# Side-chain replacements in a minibinder against a Bet v I/major latex protein domain

The target is a Bet v I/major latex protein domain-containing protein from the Solanaceae, and the sequence used may represent a single domain of it.

Target sequence: MSRKGKLIVSLEVKCGGHSIHDIFRTNTQHLSTISPSRVKHFEIHEGEKGEIGSVASWKYYEDGKEMFVKTVIEAIDPQTNSISWNVIEGNLLDLYNSFTVITSSEHEWITYTLVYEKKTEDTPEPLALMHYCVGVIKDTESHLLKN

The site comprises the target's N-terminal strand, a neighboring helix and nearby loops. The 68-residue starting binder pairs its second strand with that target strand and rests its two helices against the target helix and the loop preceding it.

Starting binder: MTEKEVIEKGKEILDKLLKAMDDDDAKEVKKLSKELHDTVKDEKEITLIRMSINKGGLKMILTFEKYN

Predicted starting complex, target first:
């Protein structure tokens, strides 16, 4: 049986999807100030922030539990305004054999795409992470609309 | 359950998930995540369930896809 899945959430945002996505790509370090209840820390380990090959780590809160993830930017597609963040280390790899986060934007929409393979049939769909993603988008929108 | 019944129940669960995420209700998200898993885990033929809501100022689309 296939354990591969995809969850896609798209939100319409008043500030425009590109404005949110620019924060995620180039002002990533500010997310811990913008969304402090969800984002604890961001750190670049290799390469340049927002570029292919950039290796970064994240500490974030999911259900009140501190989580860790290390990502590498694997692809950037200017035609679809998308960035693929491949998970190479962290709590997600306890439950998933592979996990990729794709962020994209178009007009007034910002999209998270979670592409994954579960280790077992009993592994839950990553809806807790999706909930976290939605929260970060909403906090970022609120930040941009106030300032 | 038939494929049609699984898809219809999956849509109901996704609708509730969208509301729970909008309400920032982590306990409800966790509960509904288990319900979604239990609903779809045995079905080989379901590849796509899509749900969207445009209500109460929330404009969000959630799509779930299971690969063969």
């Amino acid at each position: 049986m296939s354990r591969k899945g995809k969850l896609i959430v798209s939100l319409e945002v008043k500030c425009g999807g590109h404005s949110i996505h620019d924060i995620f790509r180039t002002n990533t370090q500010h997310l811990s100030t913008i969304s402090p209840s969800r984002v604890k820390h961001f750190e670049i380990h290799e390469g340049e922030k927002g570029e292919i090959g950039s290796v970064a780590s994240w500490k974030y809160y999911e259900d009140g539990k501190e989580m860790f993830v290390k990502t590498v930017i694997e692809a950037i597609d200017p035609q679809t305004n998308s960035i693929s963040w491949n998970v190479i280390e962290g709590n997600l790899l306890d439950l998933y054999n592979s996990f990729t986060v794709i962020t994209s934007s178009e007009h007034e929409w910002i999209t998270y795409t979670l592409v994954y393979e579960k280790k077992t049939e009993d592994t839950p769909e990553p809806l807790a992470l999706m909930h976290y993603c939605v929260g970060v988008i909403k906090d970022t929108e609120s930040h941009l609309l106030k300032n | 359950m038939t494929e049609k019944e699984v898809i219809e129940k999956g849509k109901e669960i996704l609708d509730k998930l969208l509301k729970a995420m909008d309400d920032d209700d982590a306990k409800e998200v966790k509960k509904l995540s288990k319900e979604l898993h239990d609903t779809v885990k045995d079905e080989k033929e379901i590849t796509l369930i899509r749900m969207s809501i445009n209500k109460g100022g929330l404009k969000m689309i959630l799509t779930f896809e299971k690969y063969n």

All structures and effects described here are computed, not measured experimentally. Each variant is made from, and compared with, the parent sequence, meaning the best design up to that point. Residues belong to the binder unless marked as the target's.

## 1. M21I + H37W + I61M

M21, in the first helix, contacts target L127, M130 and H131, while H37, in the second, touches target D122. Strand residue I61 pairs with target S10 and lies against target W109.

The variant scores far below the parent sequence and is discarded. No reliable complex is predicted, so contacts cannot explain the result. A β-branched isoleucine or a bulky tryptophan may fit the helical face poorly, but neither is tested alone.

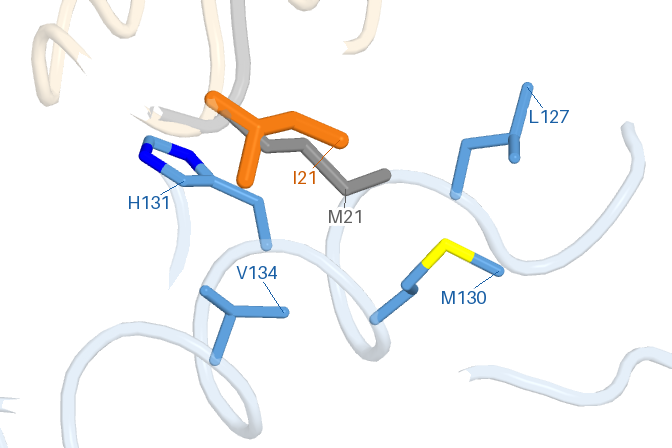
M21I near target L127, M130, H131 and V134, with the old side chain in gray, the new one in orange and target residues in blue. Each close-up shows one of several predicted models, with close polar atoms joined by dashes; the text counts only contacts that most of the models share.

## 2. A26S + K30L + K44M

In the second helix, A26 grazes target D63 and H131, and K30 just reaches target D63. Loop residue K44 contacts target M1.

The calculation strongly disfavors this set, and the parent sequence stands. S26 hydrogen-bonds to target D63, but L30 and M44 make no persistent contact. Losing two lysines, one near an acidic target residue, may cost more than the new bond provides.

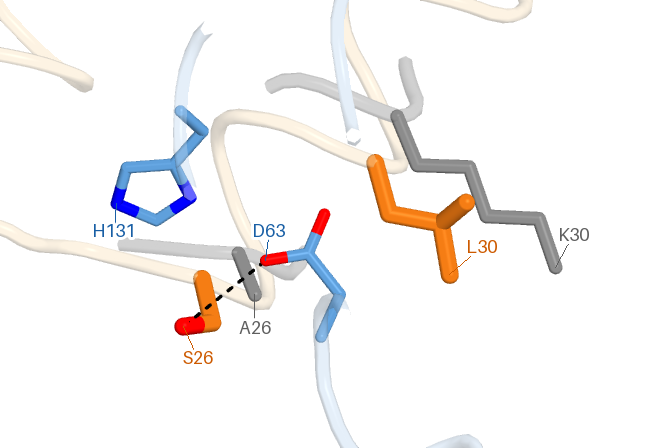
A26S and K30L beside target D63 and H131.

## 3. M21F + I61K + E65I

M21 sits against target L127, M130 and H131. I61 and E65 form backbone hydrogen bonds with target S10 and K6, and contact target W109 and K6, respectively.

This variant scores far above the parent sequence and replaces it. F21 contacts target M130, H131 and V134, K61 and I65 preserve the earlier strand contacts, and K59 now reaches target W109. The aromatic ring plausibly covers the largely nonpolar helix surface better, although its contribution is not isolated.

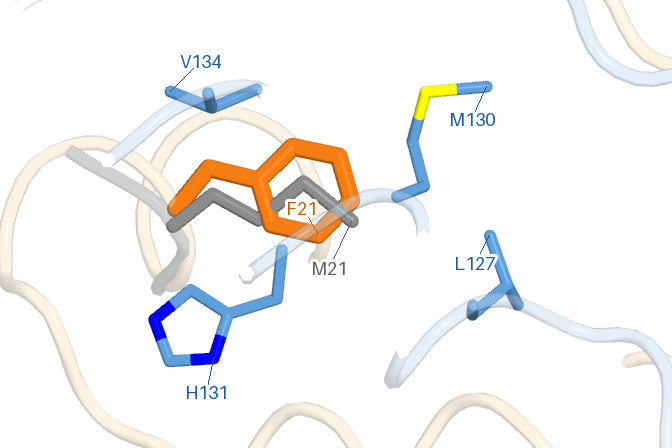
M21F with target L127, M130, H131 and V134.

## 4. V29L + L58D + L62R

V29, in the second helix, rests on target L127 and H131. On the pairing strand, L58 has no persistent partner and L62 only skims target L7, I8 and V9.

The combination is predicted to be strongly deleterious and is dropped. The binder can no longer be placed reliably. Charges in place of two leucines may destabilize its own fold, or L29 may crowd the target helix.

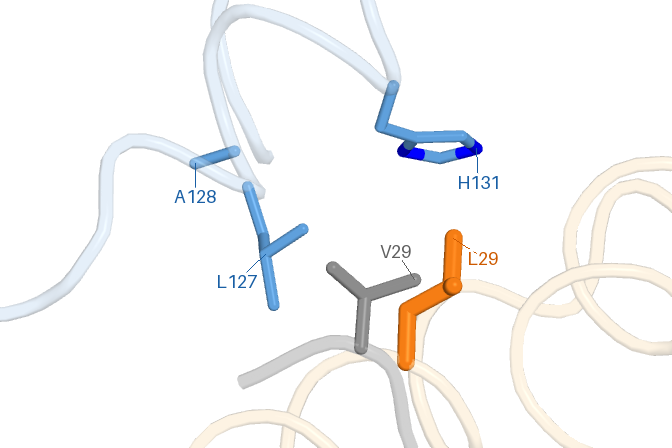
V29L with target L127, A128 and H131.

## 5. N54D + K59R + F64Y

N54, in the first strand, has no regular target contact. K59 forms both backbone hydrogen bonding and a salt bridge with target E12, and F64 lies against target L7 and E125.

The set is computed to be favorable and is carried forward. Y64 keeps the ring contacts and adds a hydrogen bond to target E125, R59 maintains the interactions with target E12, and D54 has no steady partner here. K66 and Y67 also engage target S2, and the F21 backbone bonds to target K138, while K61 leaves target W109. The tyrosine hydroxyl is one plausible contributor, since it adds a polar bond without sacrificing packing.

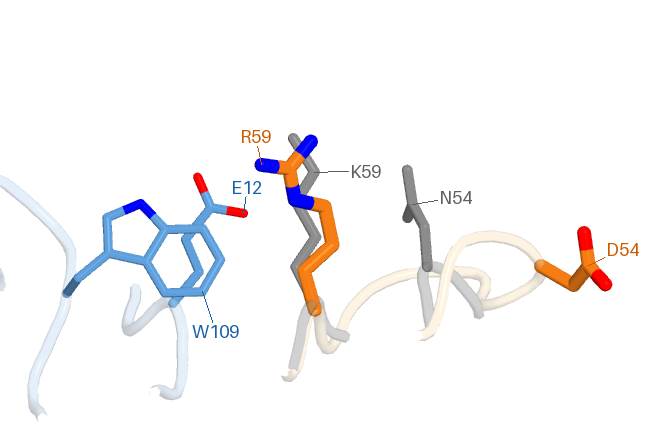
K59R and N54D, shown with target E12 and W109.

## 6. D25A + V29K + K44R

Loop residue D25 lightly touches target H131, V29 contacts target L127 and H131, and the K44 backbone bonds to target S2.

The result scores far below the parent sequence, which is retained. K29 trades the valine's packing for a salt bridge with target D63, and A25 and R44 lack stable partners. The salt bridge from D24 to target R38 disappears, as do backbone bonds from F21 and D22 to target K138. Together with variant 4, this suggests that position 29 suits a compact nonpolar side chain.

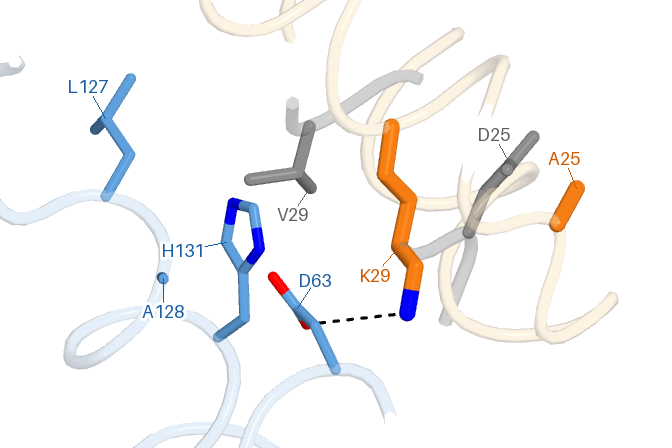
V29K and D25A near target D63, L127, A128 and H131.

## 7. R59M + T63V + Y64R

All three positions lie on the pairing strand, where R59 partners target E12, T63 partners target I8, and Y64 contacts target L7 and E125.

These replacements are computed to be highly unfavorable and are not kept. The strand slips by two residues, so that M59 pairs with target S10 and V63 with target K6. R64 forms a salt bridge with target E125 but approaches the like-charged target K118. The charge at 59 and the ring at 64 probably help set the original register.

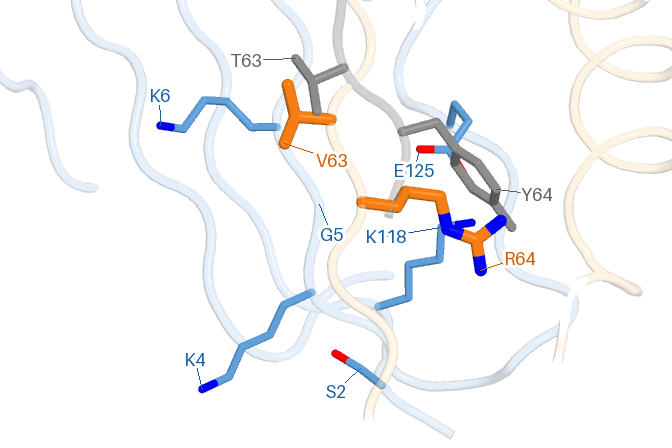
Y64R and T63V with target S2, K4, G5, K6, K118 and E125, the parent binder superimposed on the new pose.

## 8. D24K + K41R + R59L

Loop residue D24 forms a salt bridge with target R38 and a hydrogen bond with target H131. K41, in the second helix, grazes target M1, and R59 is ion-paired with target E12.

Strongly disfavored by the calculation, this variant is set aside. It yields no dependable pose. A likely reason is that two salt bridges are removed at once and a positive charge is placed near target R38.

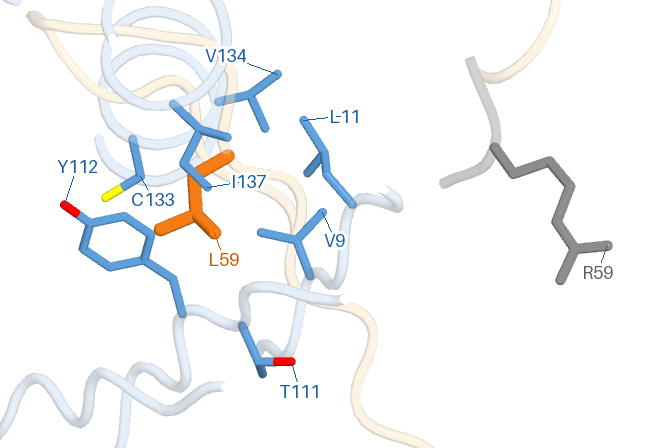
R59L with target V9, L11, T111, Y112, C133, V134 and I137, the variant superimposed on the parent pose.

## 9. D22E + S33T + R59K

In the first helix, the D22 backbone bonds to target K138. S33, in the second, touches target L127 and bonds to the backbone of target E125, while R59 engages target E12.

The change is predicted to be neutral, leaving the parent sequence in place. E22 keeps the backbone bond and T33 keeps only the contact with target L127. K59 stays paired with target E12, though without the salt bridge. These conservative replacements appear to preserve enough of the original geometry.

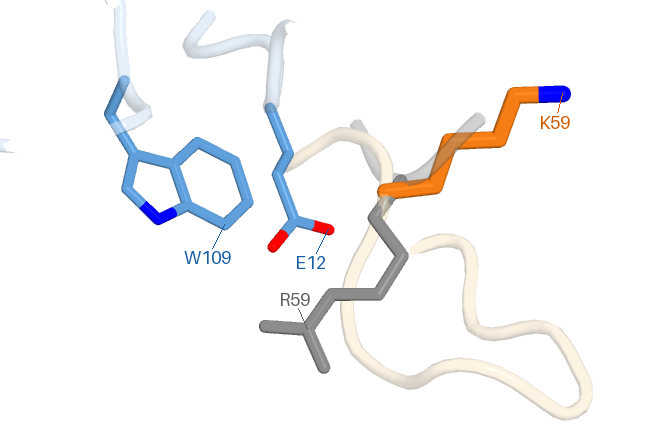
R59K beside target E12 and W109.

## 10. L17N + L58K + Y67E

L17, in the first helix, contacts target L127, and L58 now touches target K138. Near the strand's end, Y67 makes backbone bonds with target S2 and K4 and covers target K4, G5 and K6.

The variant scores below the parent sequence and is not adopted. N17 still reaches target L127, K58 has no lasting contact, and E67 retains only its pairing with target K4. R59 also loses its salt bridge. Reduced nonpolar and aromatic packing may account for the decline.

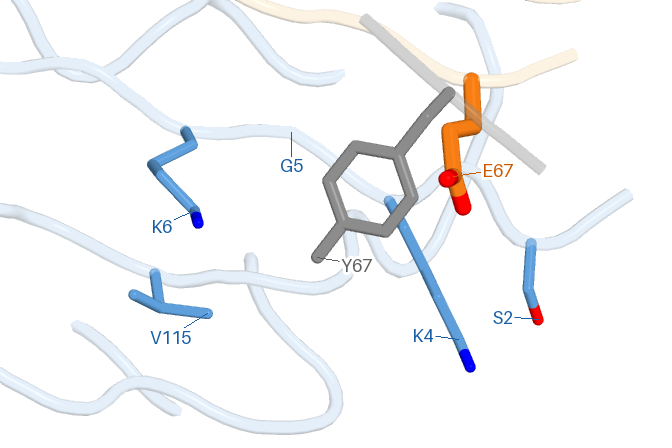
Y67E with target S2, K4, G5, K6 and V115.

## 11. R59T + L62W + I65Q

Along the strand, R59 pairs with target E12, L62 brushes target I8 and V9, and I65 pairs with target K6.

A strongly deleterious effect is predicted, so the parent sequence remains. W62 contacts target L7 and hydrogen-bonds to target Y116 and E125, but T59 now pairs with target S10 and Q65 with target K4. The tryptophan seems to claim the site used by Y64, which, together with the loss of R59, could promote this two-residue slip.

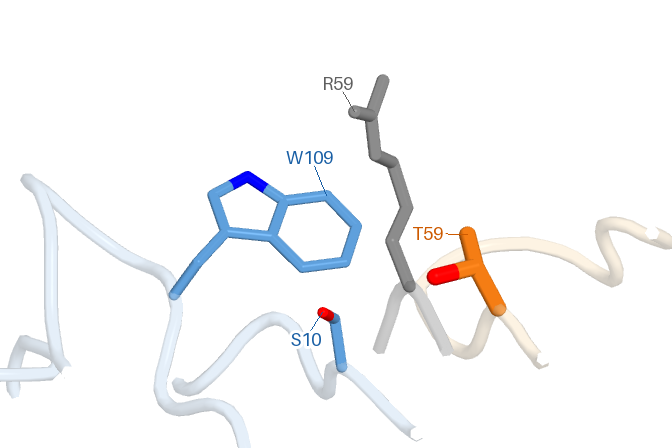
R59T with target S10 and W109, the parent binder superimposed on the new pose.

## 12. D24Y + M51P + Y64D

D24 interacts with target R38 and H131, first-strand M51 marginally contacts target W109, and Y64 sits against target L7 and E125.

This set scores far below the parent sequence and is rejected. No trustworthy arrangement emerges, and each replacement is a possible cause. Y24 removes a charge pair, proline interrupts strand hydrogen bonding, and D64 substitutes an acid for a ring beside target E125.

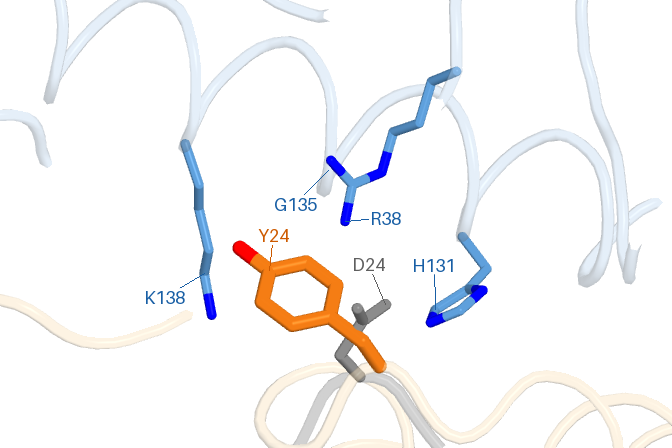
D24Y near target R38, H131, G135 and K138.

## 13. A26L + K61Y + Y67W

A26 lies at the edge of contact with target D63 and H131. K61 pairs with target S10, and Y67 lies across target K4, G5 and K6.

The variant scores about level with the parent sequence, which is kept. L26 contacts target D63, A128 and H131, Y61 reaches target W109, and W67 reproduces the tyrosine's contacts. K30 gains salt bridges with target E62 and D63, whereas H37 leaves target D122 and M60 leaves target V134. The gains and losses may cancel.

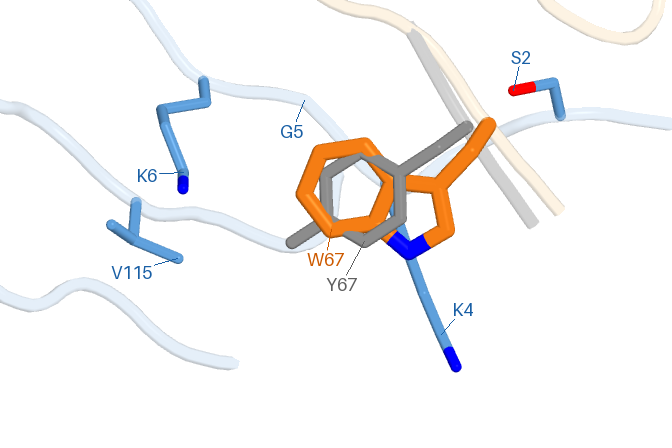
Y67W with target S2, K4, G5, K6 and V115.

## 14. S33Q + H37E + L58Q

S33 touches target L127 and bonds to the backbone of target E125. H37 contacts target D122, and L58 contacts target K138.

The calculation favors this variant, which becomes the parent sequence. Q33 stays on target L127, while E37 takes over the bond to the backbone of target E125. Q58 contacts target E12 and K14 and hydrogen-bonds to target E141 and the backbone of target E12. Glutamine appears well matched to this charged edge, and the new bonds may together outweigh the loss of backbone bonds to target K138 and of M60's contact with target V134.

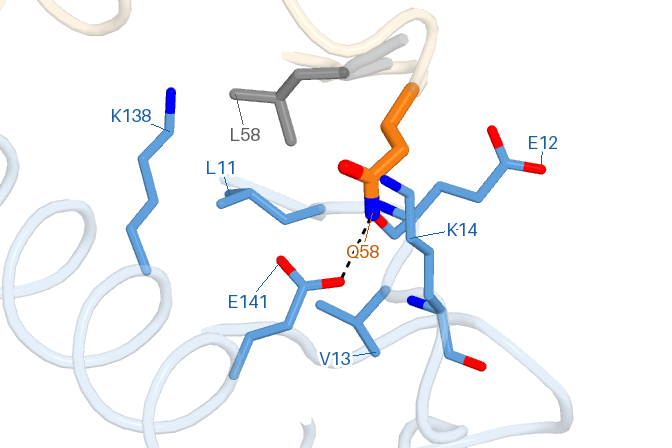
L58Q among target L11, E12, V13, K14, K138 and E141.

## 15. K27E + T63S + I65E

K27, in the second helix, has no consistent partner. T63 and I65 pair with and lie against target I8 and K6, respectively.

The computed effect is neutral, and the replacements are not carried forward. S63 keeps the threonine's contacts, E65 keeps only the backbone pairing, and E27 approaches the like-charged target D63. Positions 63 and 65 seem to act mainly through their backbones.

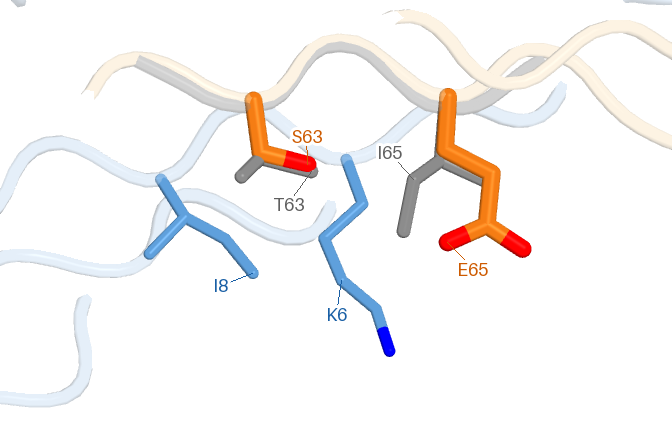
I65E and T63S opposite target K6 and I8.

## 16. D24L + E37M + R59I

D24 bonds to target R38 and H131, E37 to the backbone of target E125, and R59 to target E12.

The variant is computed to be highly unfavorable and does not displace the parent sequence. None of the new residues holds a target contact, and Q58 no longer rests against target E12 and K14. The likely cause is that nonpolar side chains cannot supply the lost salt bridges and hydrogen bonds.

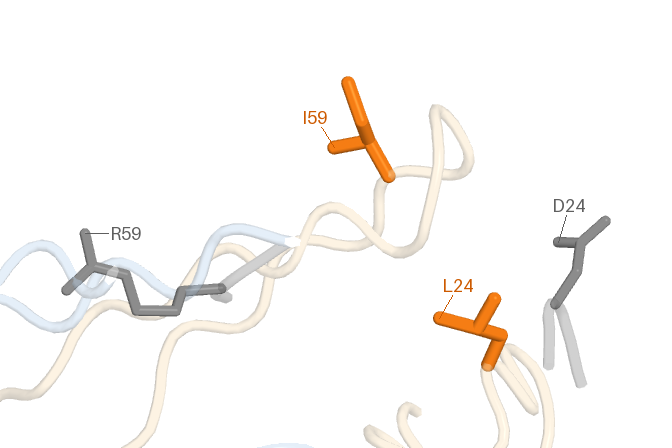
R59I and D24L, with the parent binder superimposed on the new pose and no target residue close enough to be drawn.

## Final design and predicted preferences of the target

Variant 14 is the best design overall and scores far above the starting binder. It combines M21F + I61K + E65I, N54D + K59R + F64Y and S33Q + H37E + L58Q. Its interface is predicted with confidence and includes a salt bridge between D54 and target K138.

Final binder: MTEKEVIEKGKEILDKLLKAFDDDDAKEVKKLQKELEDTVKDEKEITLIRMSIDKGGQRMKLTYIKYN

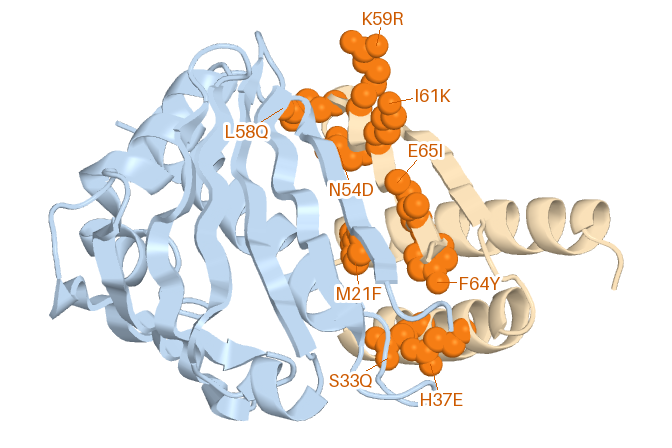
The final complex, with the target in pale blue, the binder in pale orange and side chains that differ from the start as orange spheres.

Because replacements are always tested in groups, preferences at single positions are inferences. The predictions favor a strand whose positions 59, 61, 63, 65 and 67 pair with target E12, S10, I8, K6 and K4. Side chains at 61, 63 and 65 can vary, whereas 59 is best kept as arginine or lysine and 67 as an aromatic residue. The best design also has glutamine at 58 near target E141, methionine at 60 on target V9 and L11, and tyrosine at 64 against target L7 and E125.

Against the target helix, the predictions favor nonpolar packing from L17, F21 and a compact V29. Acidic residues border this patch, with D24 meeting target R38 and H131, D22 and D54 meeting target K138, and E37 bonding to the backbone of target E125. The calculation disfavors combinations that remove the charge at 24 or 59, exchange the ring at 64 or 67 for a charged group, or enlarge 29 or 62. Additional contacts bring no predicted benefit when the strand register slips.